The target is actin-related protein 2/3 complex subunit 5 from Zoopagales.

Target sequence: MAFRKLDVDSIEEGAFAESDFLPPGVVPAYTPAEAQSIADACSGEVRSLVQRGNYSAALTRALESPIYGNGLDEAKATAAKTVLDVLFSTKVADVPKIIEALNTEQRELLMKYIYRGFAHPENVNCSVLLTWHEKLTEVAGQGSIVRVITDRRTV

Starting minibinder sequence: SDSDYEKLLKTLEQFQQALQSLPPDEQYFFEELYEFFKKMVKHYAEKLAKNEDPEENEKEASKIMTAFTHILSAFRSLDPKNKEKEKLLQ

The predicted pose of the binder on its target:
């Protein structure tokens, strides 16, 4: 569960005062334009690393700047596509090595993006995502799944 | 392939039952995962109806079942009577 949707009508009925009405871990840190600029810069850098065949560095860079917060759907979509494109470009044989190079925080963030991909299976290579999910779970363990699905910050 | 679809539907029912066994305030956190798996099963049904690559469809069903198994195991670890849940919530 990298994703938790609030009822938009319910949110709009509540008086929005800044962070007082946001769940913990969902902070309006960026304007939409700022978030989009961060996501676009990341996408360009990651694409360059992929073109040079450096998939481990590409995934590490893709995971450096997660976009959290409400109202940032376009930037979140850009960031998610950046991560997923690395996964789809990576040879299956290299997947375990790349996961071992990630730290715990990066592995849990990656799992959030995998679950986001499952939410829209028509737009992704499901076989590749399922392979990454399997290999990532073998390394990160069941506890990481529980932490990811209970984390209120959504990508 | 029809048999794989029936297995996926049965697993989805087991997922819903596991979700209902959680306290109501915890059910909220896992409802989105149930929606993900419903979408995955629907996506598989659409590929099965097209029947363009039966061997690929069978492999996809197996991988979906594996993902279900891992997530069901995570749900069971959240059972209040399970010591692992207490560790993870701290």
């Amino acid at each position: 569960m990298a994703f938790r949707k609030l009822d938009v009508d319910s949110i709009e009925e509540g008086a929005f005062a800044e962070s007082d009405f946001l769940p913990p871990g969902v902070v309006p840190a960026y304007t939409p334009a700022e978030a989009q600029s961060i996501a676009d810069a990341c996408s360009g850098e990651v694409r360059s690393l992929v073109q040079r065949g450096n998939y481990s560095a590409a995934l590490t860079r893709a995971l450096e700047s997660p976009i959290y917060g409400n109202g940032l759907d376009e930037a979140k979509a850009t960031a998610a596509k950046t991560v997923l494109d690395v996964l789809f470009s990576t040879k299956v044989a290299d997947v375990p090595k790349i996961i071992e190079a990630l730290n715990t925080e990066q592995r849990e963030l990656l799992m959030k993006y995998i679950y986001r991909g499952f939410a829209h299976p028509e737009n992704v290579n499901c076989s590749v995502l399922l392979t990454w999910h399997e290999k990532l779970t073998e390394v990160a363990g069941q506890g990481s799944i529980v932490r990811v699905i209970t984390d209120r910050r959504t990508v | 392939s029809d048999s794989d679809y029936e297995k996926l539907l049965k697993t989805l029912e087991q997922f819903q039952q596991a979700l209902q066994s959680l306290p109501p305030d915890e059910q909220y956190f896992f409802e989105e995962l149930y929606e993900f798996f419903k979408k995955m099963v629907k996506h598989y049904a659409e590929k099965l109806a097209k029947n363009e690559d039966p061997e690929e469809n069978e492999k996809e069903a197996s991988k979906i079942m594996t993902a279900f198994t891992h997530i069901l195991s995570a749900f069971r670890s959240l059972d209040p009577k399970n010591k692992e849940k207490e560790k993870l919530l701290q």

All structures and binding effects described here are computed predictions that experiments would have to confirm.

The first round mutates the binder's tyrosine 28 to lysine and phenylalanine 36 to glutamine, both in helix 2. Predicted binding is sharply reduced, and no reliable complex is modelled. Tyr28 has no stable contact with the target, whereas Phe36 rests against the target's Tyr115 and Ala119. A polar amide probably suits that surface poorly, although the two mutations cannot be separated. The starting design remains the current lead.

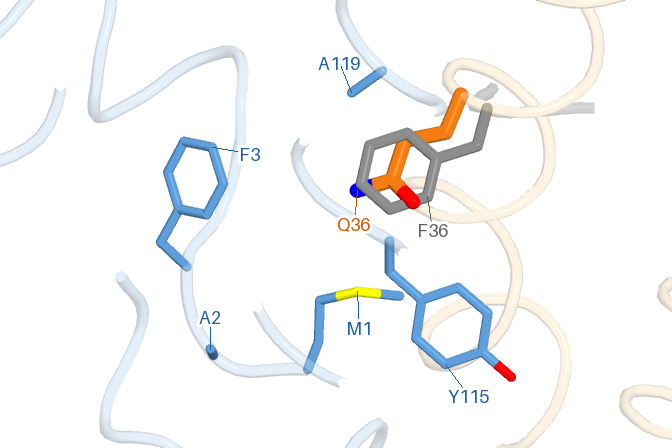
Phenylalanine 36 to glutamine near the target's Tyr115 and Ala119, with the old side chain gray, the new one orange and target residues blue. In every panel, a dashed line is a polar contact in that particular model; the description keeps to bonds found in a majority of the models.

Round 2 changes leucine 72 to phenylalanine in helix 3. Predicted binding is improved, and the variant becomes the current lead. Neither side chain makes steady contact with the target, but the binder's Phe29 now meets the target's Thr150. Any benefit is presumably indirect, perhaps through the packing of the binder's own helices.

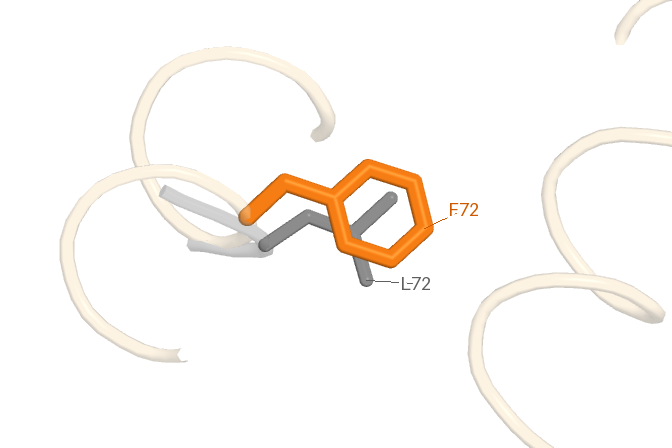
Leucine 72 to phenylalanine, with no target residue near enough to show.

In round 3, phenylalanine 36 to glutamate greatly reduces predicted binding. In the current lead, the ring lies against the target's Tyr115, Phe118 and Ala119; with glutamate, no dependable pose emerges. Burying a carboxylate strips away its water, and this largely nonpolar patch probably offers little in return.

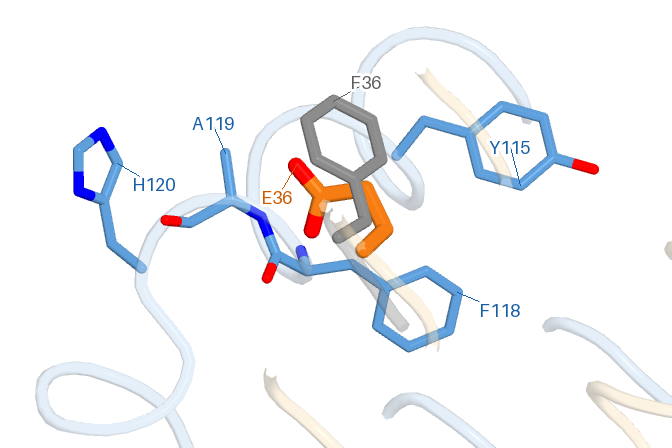
Phenylalanine 36 to glutamate, overlaid on the earlier pose beside the target's Tyr115, Phe118 and Ala119.

Round 4 mutates glutamate 56 to glutamine in helix 3, and predicted binding is much reduced. Glu56 forms a hydrogen bond with the target's Ser127, while the variant cannot be placed with confidence. Glutamine loses the charge but can still form hydrogen bonds, so this contact hardly explains so large an effect.

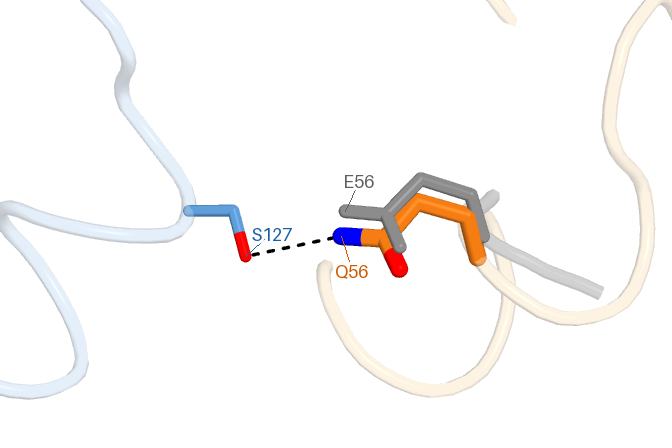
Glutamate 56 to glutamine beside the target's Ser127.

Round 5 pairs lysine 39 to valine with alanine 74 to tryptophan. The result is a steep reduction in predicted binding, with no trustworthy pose. Lys39 donates a hydrogen bond to the backbone of the target's Ala119 and leans on its Pro121, while the binder's Ala74 sits against the target's Ile145. Valine cannot make that bond, and tryptophan may be too bulky for alanine's place. Either could be responsible.

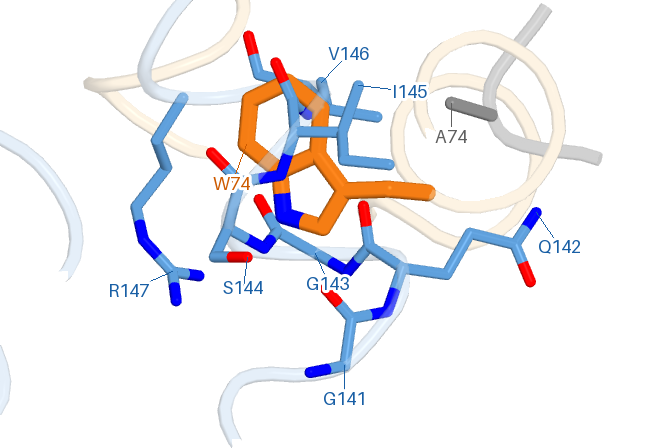
Alanine 74 to tryptophan, laid onto the earlier pose near the target's Gln142, Ile145 and Val146.

With phenylalanine 30 to tryptophan and phenylalanine 36 to leucine in round 6, predicted binding is improved. Both are carried forward. Trp30 keeps the contact with the target's Ile149 and also reaches its Val146, while Leu36 still covers the target's Tyr115, Phe118 and Ala119. Position 36 thus tolerates a nonpolar side chain without a ring, though neither mutation can be credited alone.

Elsewhere, the binder's Phe37, His43 and Ala74 gain contacts with the target's Phe118, Glu122 and Gln142, respectively. The binder's Lys39 loses its backbone hydrogen bond, which therefore seems dispensable, and its Ile71 leaves the target's Tyr115.

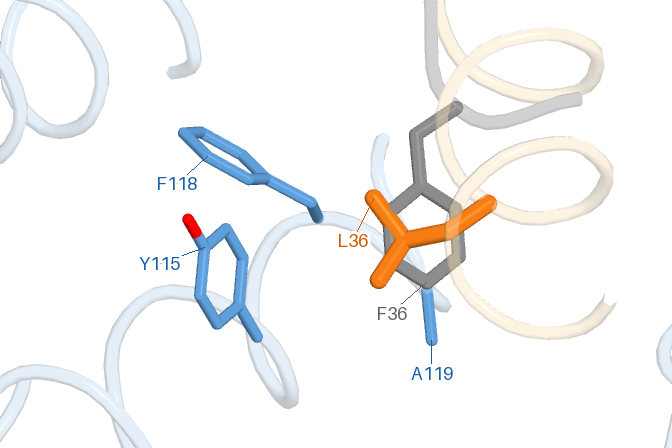
Phenylalanine 36 to leucine among the target's Tyr115, Phe118 and Ala119.

Round 7 changes histidine 70 to threonine in helix 3. Predicted binding is reduced, so the current lead stands. Both side chains touch the target's Thr137, but other contacts rearrange. The binder's Phe29 and Ile71 pick up the target's Arg152 and His133, while its Phe37 and Ser73 lose the target's Phe118 and Gln142. The exchange appears unfavorable in this setting.

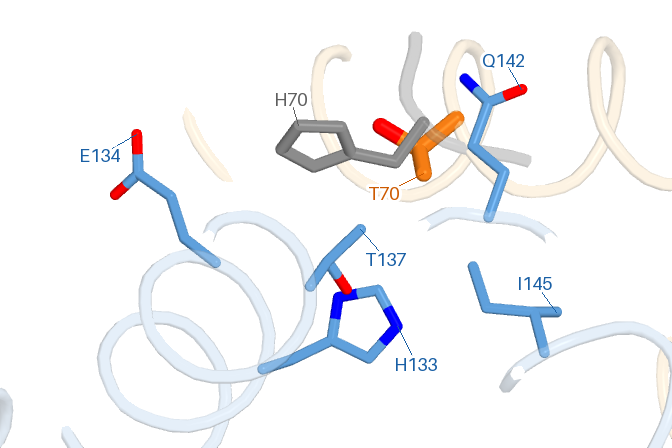
Histidine 70 to threonine near the target's Glu134, Thr137 and Gln142.

Glutamate 32 to methionine and leucine 33 to phenylalanine follow in round 8. Predicted binding is strongly reduced, leaving the pose uncertain. Glu32 has no lasting target contact, but Leu33 fits against the target's Tyr115. A rigid ring may crowd that site, though a contribution from the methionine cannot be excluded.

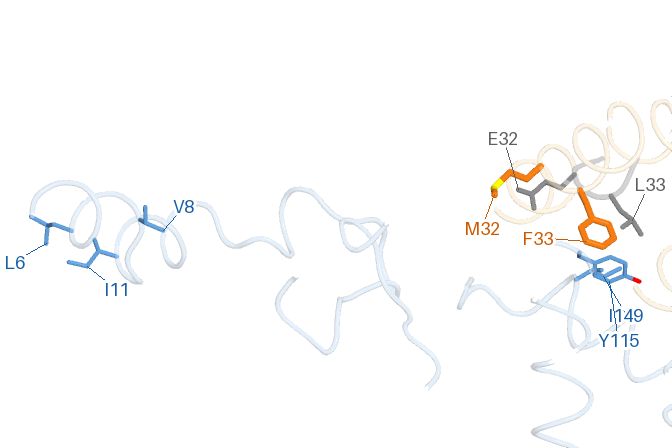
Leucine 33 to phenylalanine and glutamate 32 to methionine, shown with the target's Tyr115 and Ile149.

In round 9, alanine 67 to threonine reduces predicted binding by a wide margin. Ala67 only grazes the target's Leu130 and His133, and threonine holds neither. The binder shifts, pulling its Leu36 and Phe37 off the target's Phe118 and its Ser73 off the target's Gln142. A lightly touching residue can still matter: alanine may let helix 3 lie close, whereas threonine is branched, larger and less suited to a helix.

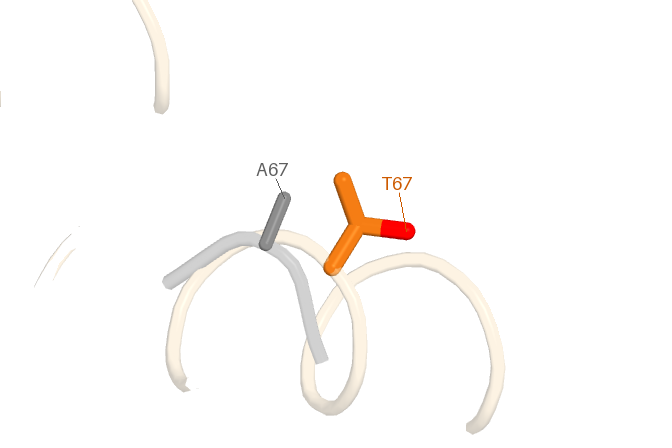
Alanine 67 to threonine, with the old binder laid onto the new pose and no target residue close enough to draw.

Round 10 mutates phenylalanine 29 to aspartate in helix 2, and predicted binding is heavily reduced. Phe29 covers the target's Ile149 and Thr150, whereas the variant finds no convincing pose. A short, charged side chain is unlikely to replace the ring's broad nonpolar surface.

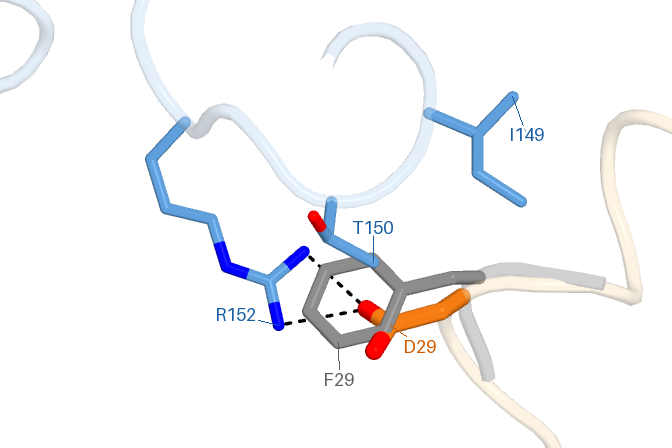
Phenylalanine 29 to aspartate near the target's Ile149, Thr150 and Arg152.

Round 11 combines leucine 33 to tryptophan with histidine 43 to phenylalanine. Predicted binding is greatly reduced, and the binder's placement becomes unreliable. Leu33 contacts the target's Tyr115, and the binder's His43 lies against the target's Pro121 and Glu122. As in round 8, a ring at position 33 may be too large, but removing histidine's polarity beside a glutamate could also be costly.

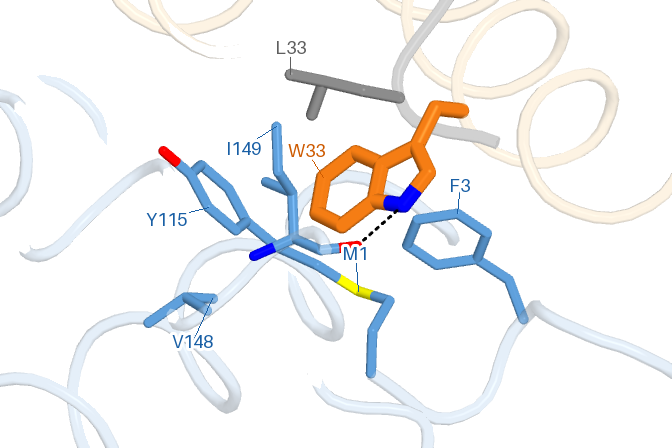
Leucine 33 to tryptophan near the target's Tyr115, Val148 and Ile149.

For glutamate 31 to lysine with isoleucine 64 to arginine, in round 12, predicted binding is severely reduced. No credible complex is obtained. Glu31 makes no steady target contact, while Ile64 nestles against the target's Leu130. Putting a long, charged arginine against leucine is the likelier cause, though the charge reversal at position 31 is not tested alone.

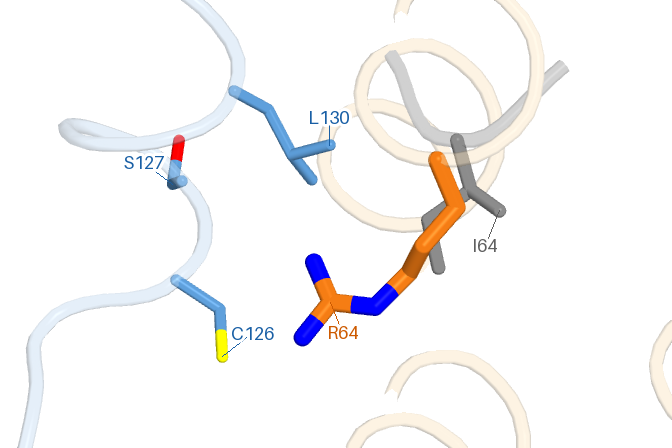
Isoleucine 64 to arginine, superimposed on the earlier pose near the target's Cys126, Ser127 and Leu130.

Round 13 introduces alanine 74 to threonine and leucine 78 to isoleucine. Together they leave predicted binding far reduced and the pose unresolved. Ala74 abuts the target's Gln142 and Ile145, and the binder's Leu78 rests on the target's Val146. Both replacements branch next to the backbone, which may disturb the close fit of helix 3.

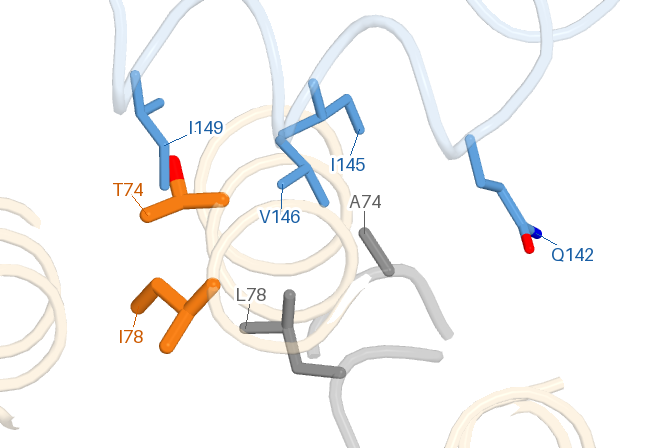
Alanine 74 to threonine and leucine 78 to isoleucine, placed on the earlier pose beside the target's Gln142, Ile145 and Val146.

Phenylalanine 68 to leucine, in round 14, improves predicted binding and gives a new current lead. Neither residue steadily touches the target, so the contacts do not explain the gain. An adjustment within the binder is one possibility.

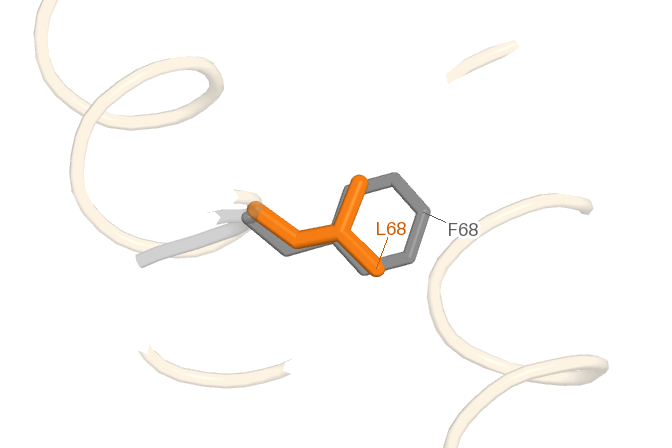
Phenylalanine 68 to leucine, with no target residue within drawing range.

Round 15 applies phenylalanine 29 to aspartate to this updated lead. Predicted binding is again sharply reduced. Aspartate loses the target's Ile149 and Thr150, and the binder moves. Its Phe37 meets the target's Tyr115, and its Tyr44 touches the target's Cys126 and forms a hydrogen bond to that residue's backbone. Meanwhile, the binder's His43 leaves the target's Glu122, and its Glu56 and Ser73 lose hydrogen bonds to the target's Ser127 and Gln142. The repeated result suggests that Phe29 helps anchor the pose.

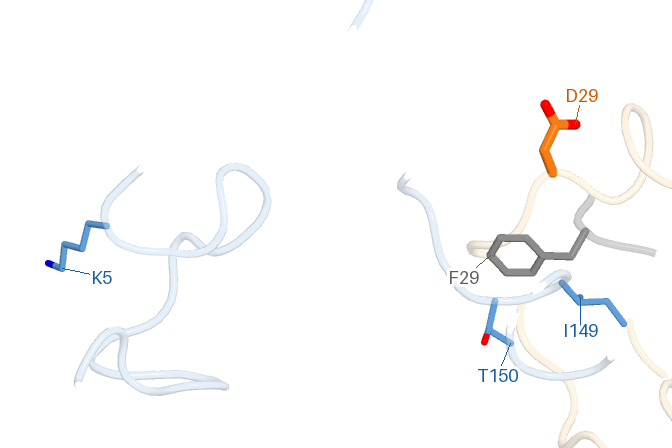
Phenylalanine 29 to aspartate beside the target's Ile149 and Thr150.

Round 16 joins glutamate 60 to leucine with histidine 70 to threonine. Predicted binding is improved, and both mutations are kept. Like the glutamate, Leu60 only brushes the target's Cys126, Ser127 and Leu130. The binder's Thr70 retains the target's Thr137 but gives up histidine's contact with Glu134. The binder's Lys39 gains the target's Ala119, and its Met40 gains the target's Pro121 and Cys126. The binder's His43, Glu56 and Ile64 lose their respective contacts with the target's Glu122, Ser127 and Leu130.

Removing a charge near the target's Leu130 may help, since Thr70 alone reduces predicted binding in round 7. That test lacks Leu68, however, so the credit remains uncertain.

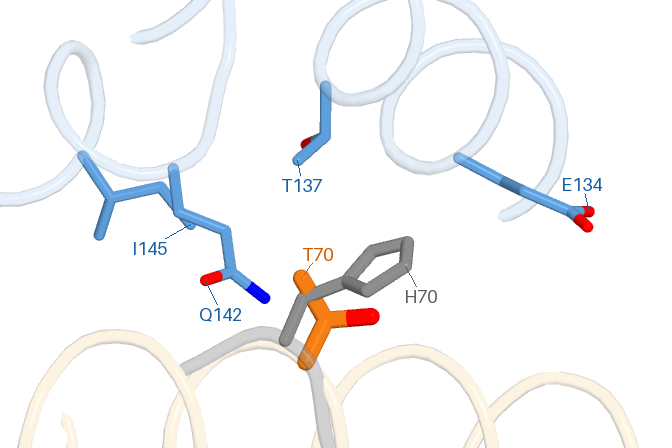
Histidine 70 to threonine near the target's Glu134, Thr137, Gln142 and Ile145.

This variant is the best design overall, with a confidently modelled interface and predicted binding greatly improved over the start. It carries Trp30, Leu36, Leu60, Leu68, Thr70 and Phe72.

Final sequence: SDSDYEKLLKTLEQFQQALQSLPPDEQYFWEELYELFKKMVKHYAEKLAKNEDPEENEKLASKIMTALTTIFSAFRSLDPKNKEKEKLLQ

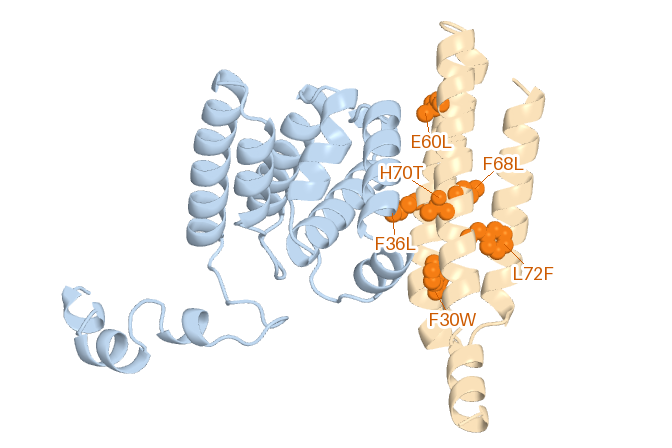
The whole final complex, with the target pale blue, the binder pale orange and side chains that differ from the start as orange spheres.

Against this target, the predictions favor a mostly nonpolar face built from binder helices 2 and 3. Aromatic residues at binder positions 29 and 30 cover the target's Val146, Ile149 and Thr150. The binder's Leu33, Leu36, Phe37 and Met40 supply hydrophobic side chains for the surface formed by the target's Tyr115, Phe118, Ala119, Pro121 and Leu130, with binder Lys39 and His43 alongside. On helix 3, the favored design keeps small alanines at 67 and 74 and leucine at 78. Its Lys63 forms hydrogen bonds with the target's Ser127 and Thr131, and its Ser73 with the target's Gln142, although neither is tested by mutation.

The predictions argue most clearly against acidic residues at binder positions 29 and 36, threonine at 67 and glutamine at 56. Paired mutations also suggest avoiding rings at 33, arginine at 64 and larger side chains at 74. Away from the interface, they favor leucine at 68 and phenylalanine at 72.